Side-chain swaps in a minibinder against MoaE

A phenylalanine on a strand of MoaE, with tyrosines nearby, gave an aromatic character to the site examined here. The target was this molybdenum cofactor biosynthesis protein from an unclassified Salinisphaera, and the binder was an 84-residue miniprotein. Every structure and binding outcome below was predicted from a model of the interface, and none was measured.

Target sequence: MPQPPAHQRLSDEPLDLGTLIAASEGPGFGAMVVFTGTVRADNQGKTVTGLSYSAYRPLAESSLADIEARAAAEHPGTRVLTQHRLGDLVVGDTSVAVVARAGHRAEAFAAARWAIEALKKEVPVFKLEHYADGSQAYLDGCSLNQDSTS

Starting binder sequence: GRASLTIERENGKLILYVILTGIPAETKQEYKAWVQKKILAQGFPPGSVIIKFDDSDDDDDDDYYLELELNDGGFTARRRRKRR

Co-folded model of the target and the binder:
């Protein structure tokens, strides 16, 4: 199978998971894992009303492409596609999506997990949280924030 | 290439850690400028933001990073030695 068709990695519009899933298709893949990150209402005791994501697009694009390529290299026989939303999001919106394809389910889960962990560390985005009281705060740039201490 | 942006707060300051590995030189310079412009547009008080760029791809014992400290309308840049 030749290389998959190009897919859009950064979007100013609501993420289109169906289009991403279709772009990932291939005749040898018997399994698919889909992961999404979603804007949550509660963060550290403040009521979150939304998030704004911004990025230097050439670098964010190449970072996502690099993660996809490295996921496939770490998990031979898999295909990983990613997409990250930019702009203004409200609670419930999907901020990031990962589609992993493999011949069988164990490999699909492994590739997805690897890509999710890389996304947490290596996507250079500014994340600005908006709160009900009108205040706002920059958070760590990872869309999959790990505020596990509370 | 790899790129990371980590944002922390320390002693009332916002600290941005930027690590760039295997990124083309032109893209690194454009990104550094873009980050500075973004911070300047936010209106932070002087002295309240530090940006640390670790972008050395020539890893022959390069123990330095570029540190920028926000002032009145710009940044003061210093080349700093890493402590590891």
């Amino acid at each position: 199978m030749p290389q998959p068709p190009a897919h859009q990695r950064l979007s100013d519009e609501p993420l289109d998971l169906g289009t991403l899933i279709a772009a990932s298709e291939g005749p040898g893949f018997g399994a698919m894992v889909v992961f999404t990150g979603t804007v949550r209402a509660d963060n550290q005791g403040k009521t979150v009303t939304g998030l704004s994501y911004s990025a230097y697009r050439p670098l964010a694009e190449s970072s996502l492409a690099d993660i996809e390529a490295r996921a496939a290299a770490e998990h031979p026989g898999t295909r990983v596609l990613t997409q990250h939303r930019l702009g203004d999001l409200v609670v419930g919106d999907t901020s990031v999506a990962v589609v992993a394809r493999a011949g069988h389910r164990a490999e699909a889960f492994a590739a997805a997990r690897w890509a999710i962990e890389a996304l947490k560390k290596e996507v250079p985005v500014f994340k600005l949280e908006h709160y009900a009281d009108g205040s706002q705060a920059y958070l760590d740039g990872c869309s999959l924030n790990q505020d596990s201490t509370s | 290439g790899r790129a990371s942006l980590t944002i922390e707060r320390e002693n009332g300051k916002l600290i941005l850690y930027v690590i760039l590995t295997g990124i083309p030189a032109e893209t690194k310079q454009e990104y550094k400028a873009w980050v500075q412009k973004k911070i300047l547009a936010q209106g932070f008080p002087p002295g309240s933001v530090i940006i640390k760029f670790d972008d050395s791809d020539d890893d022959d014992d390069d123990d330095y990073y570029l540190e920028l400290e926000l002032n009145d309308g710009g940044f003061t840049a210093r080349r700093r030695r890493k402590r590891r």

The binder's first helix lay against the target's Tyr56, Phe126 and Tyr138, while its first strand passed Pro124, Phe126 and Leu139. Each candidate was compared with the baseline, the best design up to that point. Throughout, the swapped residues belong to the binder, and the partners they touch belong to the target.

The first candidate was p.Trp34Leu/p.Gln42Ala, both in the first helix. Trp34 had covered the target's Ala55, Tyr56 and Phe126, and Gln42 had hydrogen-bonded to Tyr138. The prediction was that the pair greatly weakened binding. No reliable complex emerged. Losing the broad indole ring was a plausible cause, though the missing hydrogen bond could have contributed.

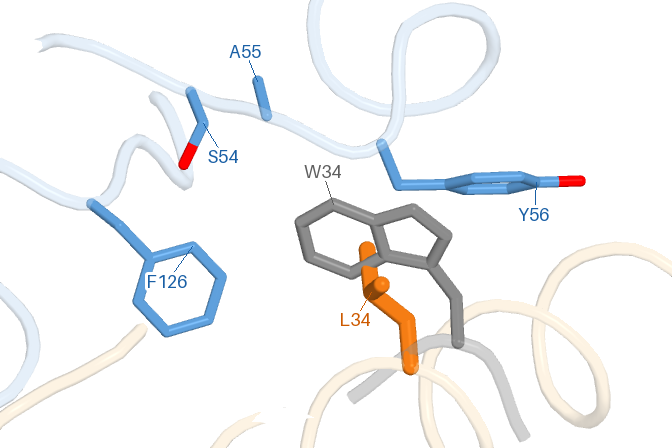
The p.Trp34Leu swap near Ala55, Tyr56 and Phe126, with the old side chain gray, the new one orange and target residues blue. The close-ups each come from a single predicted structure, whose polar contacts are dashed; the description keeps to bonds found in a majority of the models.

In p.Ile7Met/p.Leu16Ser, the first and second strands each changed. Both old residues had touched the target's Phe126, and Ile7 also reached Leu139. Of the two designs, the baseline was by far the better predicted binder. The candidate could not be placed with confidence, perhaps because a small polar serine left the phenyl ring poorly covered.

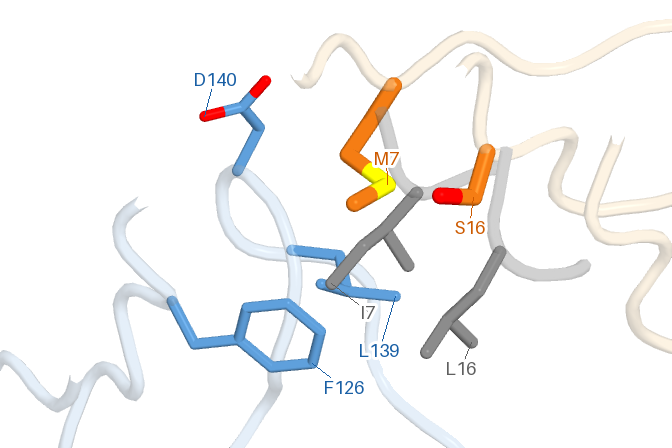
The p.Ile7Met/p.Leu16Ser swaps with the target's Phe126, Leu139 and Asp140.

Next came p.Arg2Lys/p.Ile7Tyr. Arg2, in the opening loop, had rested against the target's Glu122 and similarly charged Arg70, while Ile7 met Phe126 and Leu139. With these swaps made, binding was expected to be poorer. Lys2 lost the packing but stayed near the like charge, and Tyr7 exchanged Phe126 for Asp140. Either change could have loosened the fit.

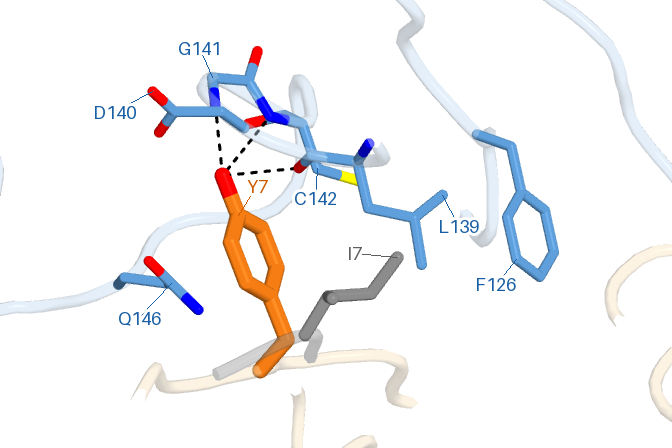
The p.Ile7Tyr swap near the target's Phe126, Leu139 and Asp140.

The candidate p.Leu5Ala/p.Thr6Val altered neighbors on the first strand. Leu5 had nestled against the target's Pro124 and Phe126, whereas Thr6 only grazed Asp140. The computed verdict on binding was strongly unfavorable. The model found no dependable arrangement, possibly because alanine was too short to fill leucine's place.

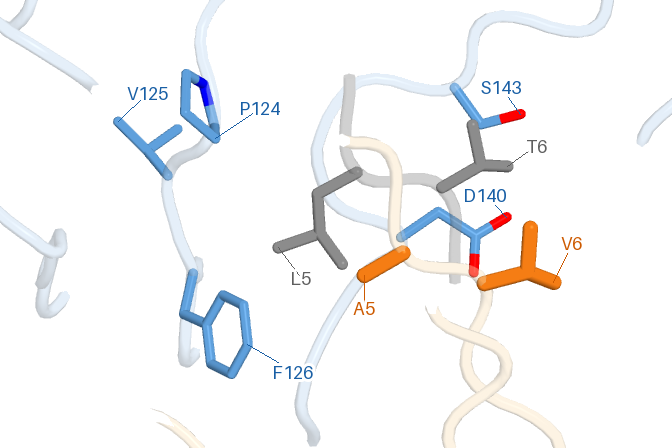
The p.Leu5Ala/p.Thr6Val swaps with the target's Pro124, Phe126 and Asp140.

The helix swap p.Lys38Tyr replaced a lysine that hydrogen-bonded to the target's Ser54 and lay along Phe126 and Tyr138. With tyrosine included, the binder was predicted to outbind the baseline. Tyr38 packed against all three residues and hydrogen-bonded to Tyr138, while Leu5 gained a backbone bond to Gly141. A rigid ring with a polar tip probably suited this aromatic patch better than a flexible, charged chain. This candidate became the baseline.

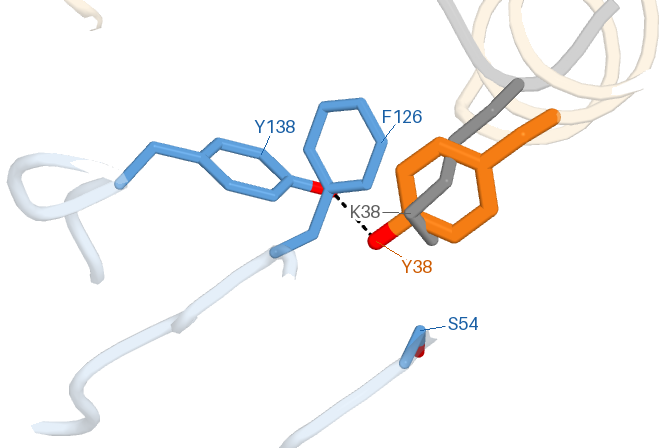
The p.Lys38Tyr swap among the target's Ser54, Phe126 and Tyr138.

In p.Ala3Ser/p.Leu16Ile, the loop alanine had touched the target's Leu59 and Pro124, and the strand leucine had touched Phe126. The model suggested that the pair strengthened binding. Ser3 merely brushed Glu122, Ile16 kept the Phe126 contact, and Arg2 gained a salt bridge to Asp66, although the Gly141 backbone bond disappeared. The new charge pair may have helped, but neither swap could be credited alone. Both were carried forward.

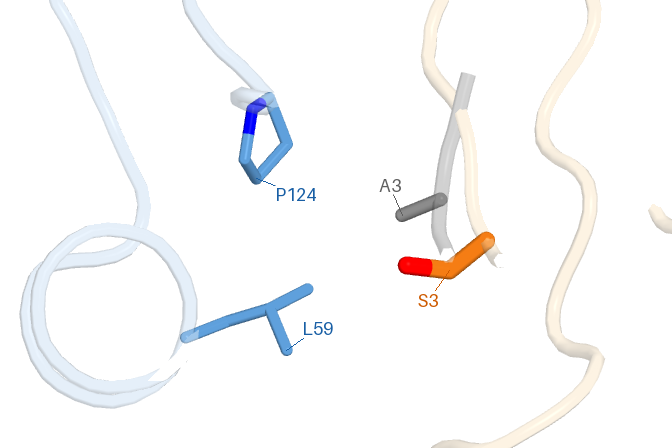
The p.Ala3Ser swap beside the target's Leu59 and Pro124.

The candidate p.Ile7Val/p.Arg9Tyr/p.Lys37Ser/p.Gly73Asn followed. On the first strand, Ile7 now touched the target's Phe126 and Tyr138, and Arg9 skimmed Ala137 and Tyr138. Helix residue Lys37 and loop residue Gly73 had no lasting target contact. Between baseline and candidate, the better predicted binder was the candidate. Val7 met Tyr138 and Leu139, while Tyr9 packed on Ala137 and Tyr138 and hydrogen-bonded to the latter's backbone. Positions 37 and 73 stayed clear. Fuller coverage of this target strand was a possible explanation, and all four swaps entered the baseline.

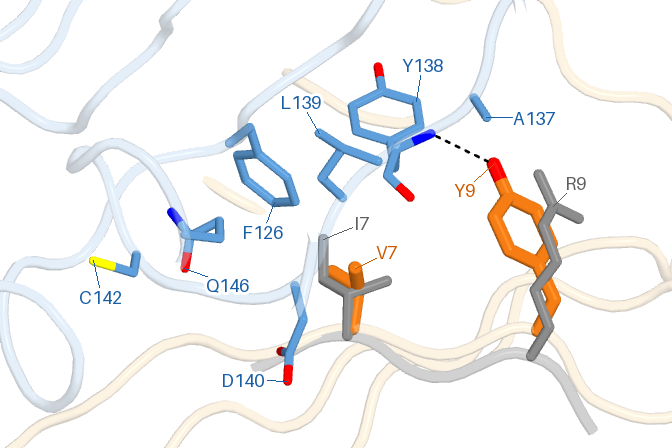
The p.Ile7Val/p.Arg9Tyr swaps along the target's Ala137, Tyr138 and Leu139.

In p.Arg2Tyr/p.Leu5Val/p.Thr6Val/p.Tyr38Met, the old residues had engaged the target's Asp66 and Arg70 (Arg2), Pro124 and Phe126 (Leu5), Asp140 (Thr6), and Ser54, Phe126 and Tyr138 (Tyr38). Once these swaps were made, binding was likely to be much poorer. Val5 kept its partners, but the salt bridge and Tyr38's hydrogen bond vanished, and Ile16 and Ile39 left Phe126. New backbone bonds to Lys121 and Gly141 apparently could not compensate.

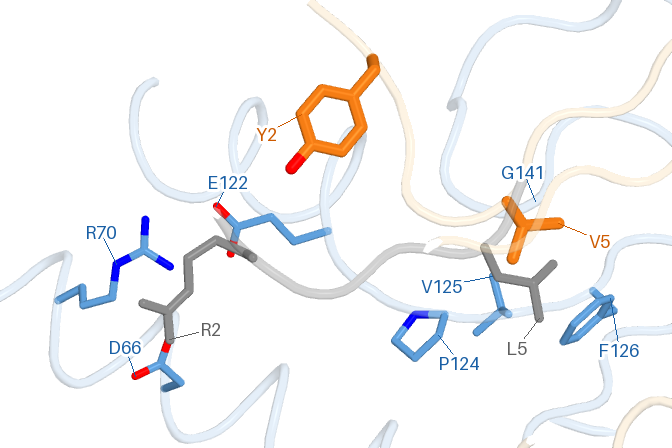
The p.Leu5Val/p.Arg2Tyr swaps near the target's Asp66, Arg70, Pro124 and Phe126.

The helix pair p.Glu30Asp/p.Ile39Leu changed a glutamate hydrogen-bonded to the target's Tyr56 and an isoleucine touching Phe126. Here the modeled binding verdict was neutral. Both new residues kept the packing, though the shorter Asp30 lost the hydrogen bond, which therefore seemed to be worth little. The baseline stayed.

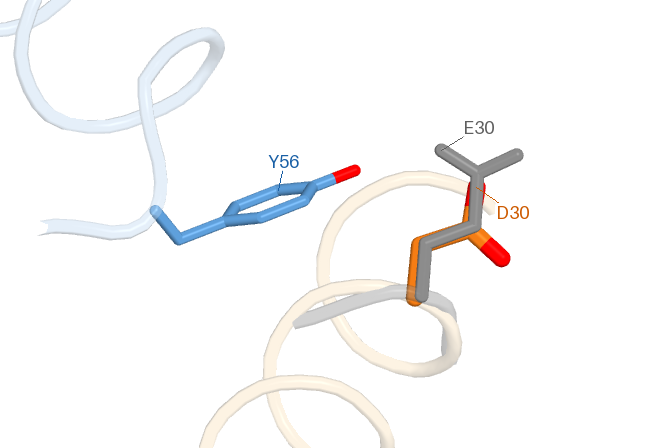
The p.Glu30Asp swap beside the target's Tyr56.

The loop swap p.Ser3Lys replaced a serine in faint contact with the target's Leu59 and Glu122. Carrying lysine, the binder was expected to track the baseline closely. Lys3 leaned on Lys121, and Ser4 bonded to the backbone of Lys121 and Glu122, but Arg2 left Arg70 and Val35 left Phe126. Gains and losses may have canceled, and the swap was not kept.

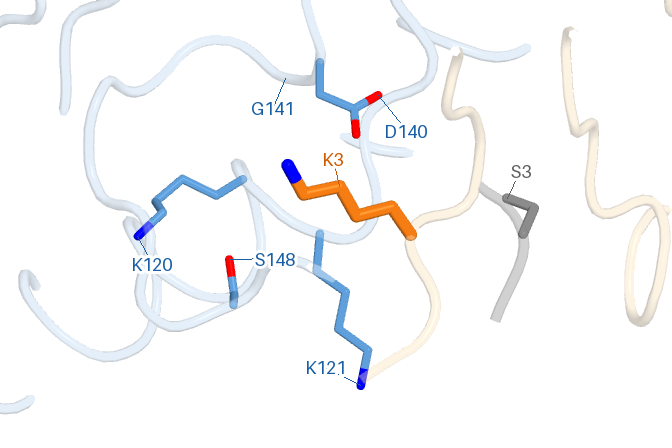
The p.Ser3Lys swap near the target's Lys120 and Lys121, with the old binder laid onto the new pose.

In p.Arg2Lys/p.Leu5Ala, Arg2 had supplied the salt bridge to the target's Asp66, and Leu5 the packing on Pro124 and Phe126. The calculation indicated that the pair severely weakened binding. Lys2 only grazed Lys121, and Ala5 scarcely reached Phe126. Keeping the positive charge had not preserved the salt bridge, and the lost nonpolar bulk probably added to the cost.

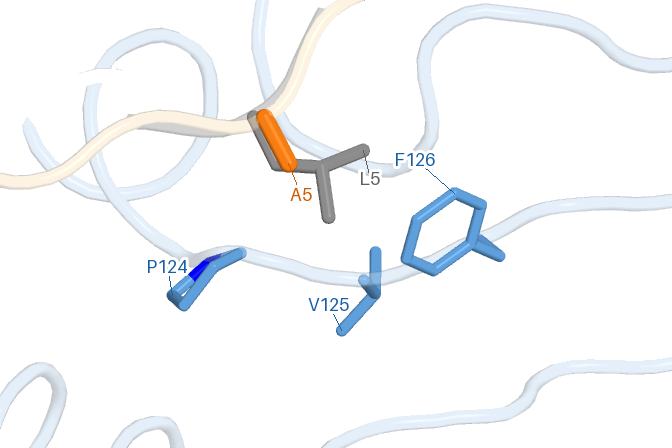
The p.Leu5Ala swap with the target's Pro124, Val125 and Phe126.

The candidate p.Arg2Met/p.Ser4Trp/p.Leu5Phe/p.Trp34Leu revisited those two positions. It also changed strand residue Ser4, which brushed the target's Lys121 and Glu122, and Trp34, which spanned Ser54 through Tyr56 and Phe126. Of the two designs, the predictions preferred the baseline by a wide margin. No trustworthy complex was obtained, so crowding on the strand could not be separated from loss of the arginine or the helix tryptophan.

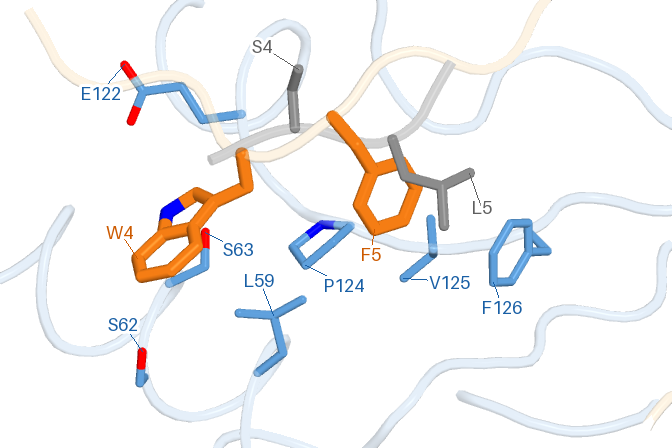
The p.Leu5Phe/p.Ser4Trp swaps near the target's Leu59, Glu122, Pro124 and Phe126.

The strand swap p.Val7Asn replaced a valine lying against the target's Tyr138 and Leu139. With this change, binding was likely to be comparable. Asn7 hydrogen-bonded to the backbone of Leu139, apparently trading nonpolar contact for a polar one of similar value. Valine was retained.

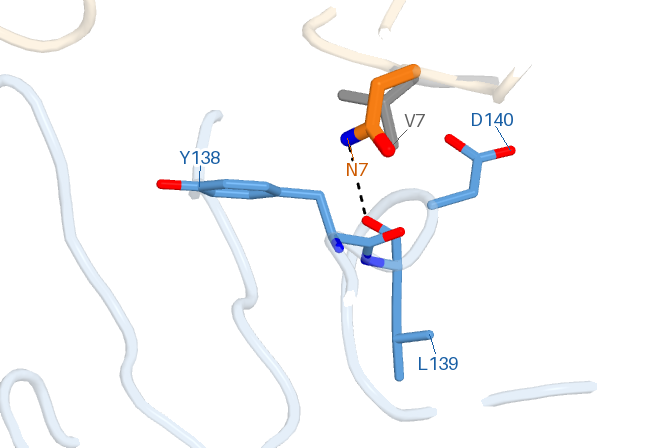
The p.Val7Asn swap beside the target's Tyr138, Leu139 and Asp140.

In p.Glu30Phe/p.Trp34Asn, both old helix residues had touched the target's Tyr56, with Trp34 also covering Ser54, Ala55 and Phe126. The predicted verdict on binding was sharply unfavorable. The binder shifted, Phe30 hardly met Tyr56, and Asn34 kept only that partner. A small amide presumably could not bridge the surface as the indole had.

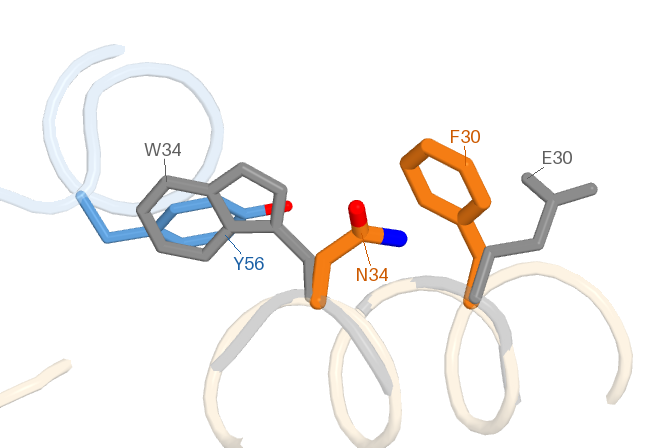
The p.Trp34Asn/p.Glu30Phe swaps near the target's Tyr56, with the old binder laid onto the new pose.

Next was p.Arg2Tyr/p.Leu5Met/p.Tyr9Trp/p.Tyr38Trp. Arg2 had paired with the target's Asp66, Leu5 had met Pro124 and Phe126, and both tyrosines had packed on and hydrogen-bonded to Tyr138. As long as these swaps were included, the binder was expected to fall far short of the baseline. Trp38 remained well packed and bonded to Ser54, but Trp9 left Tyr138, Met5 lost Pro124, and Tyr2 could form no salt bridge. The cost may have been spread across these sites.

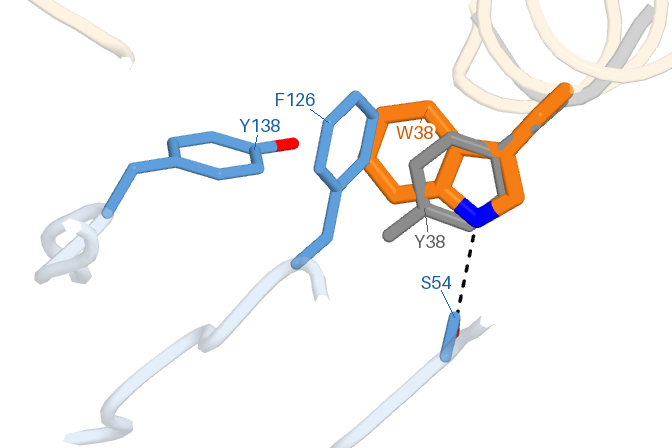
The p.Tyr38Trp swap among the target's Ser54, Phe126 and Tyr138.

The strand swap p.Tyr9Leu removed the ring that lay on the target's Ala137 and Tyr138 and bonded to the backbone there. The prediction was that it weakened binding. Leu9 made no lasting contact, and Val7 slipped from Tyr138 and Leu139 toward Phe126. Tyrosine's reach and hydroxyl thus appeared to secure this end of the interface.

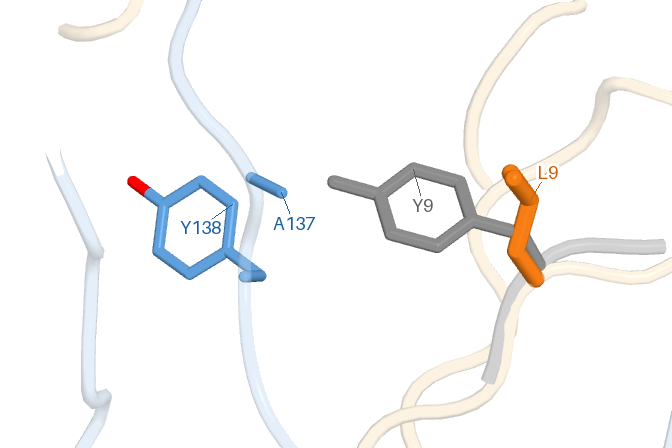
The p.Tyr9Leu swap beside the target's Ala137 and Tyr138.

In p.Leu14Thr/p.Phe44Met, a second-strand leucine and a loop phenylalanine were replaced, both of which had pressed against the target's Tyr138. Of the two designs, the stronger modeled binder was the baseline. Thr14 lost contact and Met44 barely retained it. A restored hydrogen bond from Gln42 seemingly did not offset the thinner nonpolar cover around Tyr138.

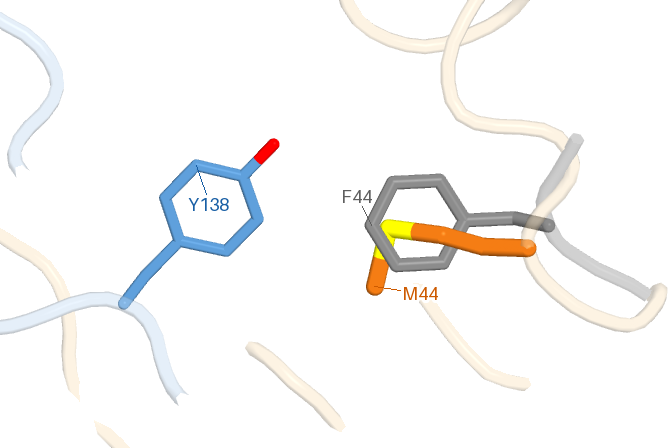
The p.Phe44Met swap next to the target's Tyr138.

The swap p.Leu5Tyr changed only the strand leucine seated against the target's Pro124 and Phe126. With tyrosine there, binding was expected to be far poorer. Tyr5 touched Val125, Phe126, Asp140 and Gly141 and formed hydrogen bonds to the target backbone, yet it lost Pro124, and Ile39 left Phe126. These richer contacts did not explain the result, though the larger ring may have disturbed a close fit.

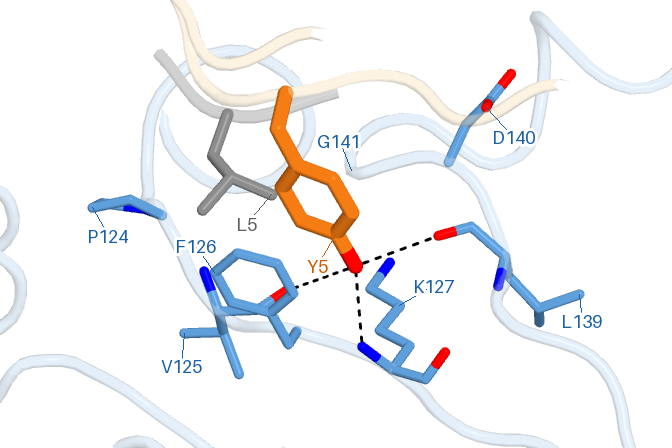
The p.Leu5Tyr swap between the target's Pro124 to Lys127 and Leu139 to Gly141 segments.

In p.Ile16Val/p.Glu30Lys, strand residue Ile16 had touched the target's Phe126, and helix residue Glu30 had hydrogen-bonded to Tyr56. The computed binding verdict was neutral. Val16 and Lys30 both kept the packing, without the hydrogen bond. Charge at position 30 seemed unimportant, and the baseline stood.

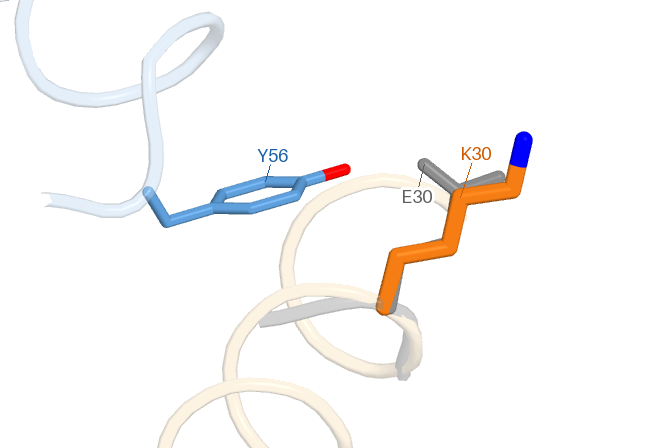
The p.Glu30Lys swap beside the target's Tyr56.

The best design overall was therefore the seventh candidate, carrying p.Ala3Ser/p.Ile7Val/p.Arg9Tyr/p.Leu16Ile/p.Lys37Ser/p.Lys38Tyr/p.Gly73Asn. Its interface was modeled with confidence, and it was predicted to bind far better than the starting design.

Final binder sequence: GRSSLTVEYENGKLIIYVILTGIPAETKQEYKAWVQSYILAQGFPPGSVIIKFDDSDDDDDDDYYLELELNDNGFTARRRRKRR

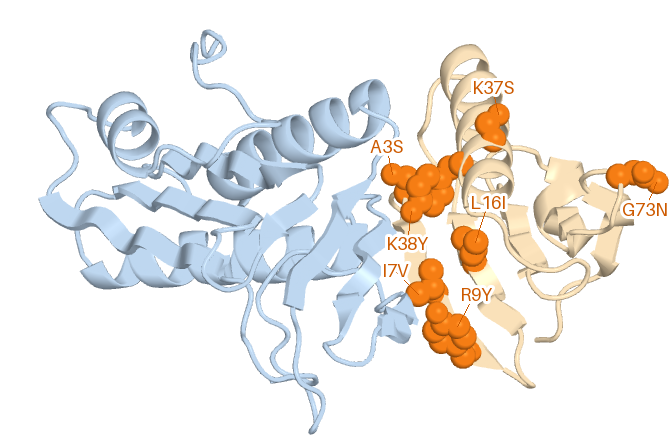
The whole final complex, with the target pale blue, the binder pale orange and side chains that differ from the start as orange spheres.

Overall, the predictions favored close nonpolar packing around the target's Phe126 and Tyr138, supported by well-placed hydroxyl groups. Single swaps backed tyrosine at binder positions 38 and 9, both hydrogen-bonded to Tyr138, and leucine at position 5, against Pro124 and Phe126. Combined swaps gave less direct support to Trp34 across Tyr56 and Phe126, Leu14 and Phe44 around Tyr138, and Arg2 opposite Asp66. Positions 16 and 39 accepted similar branched nonpolar residues, position 7 accepted valine or asparagine, and positions 3 and 30 tolerated changes in charge. The predictions argued against shrinking Trp34, resizing Leu5, uncovering Tyr138 or giving up Arg2, and against assuming that additional contacts alone meant tighter binding.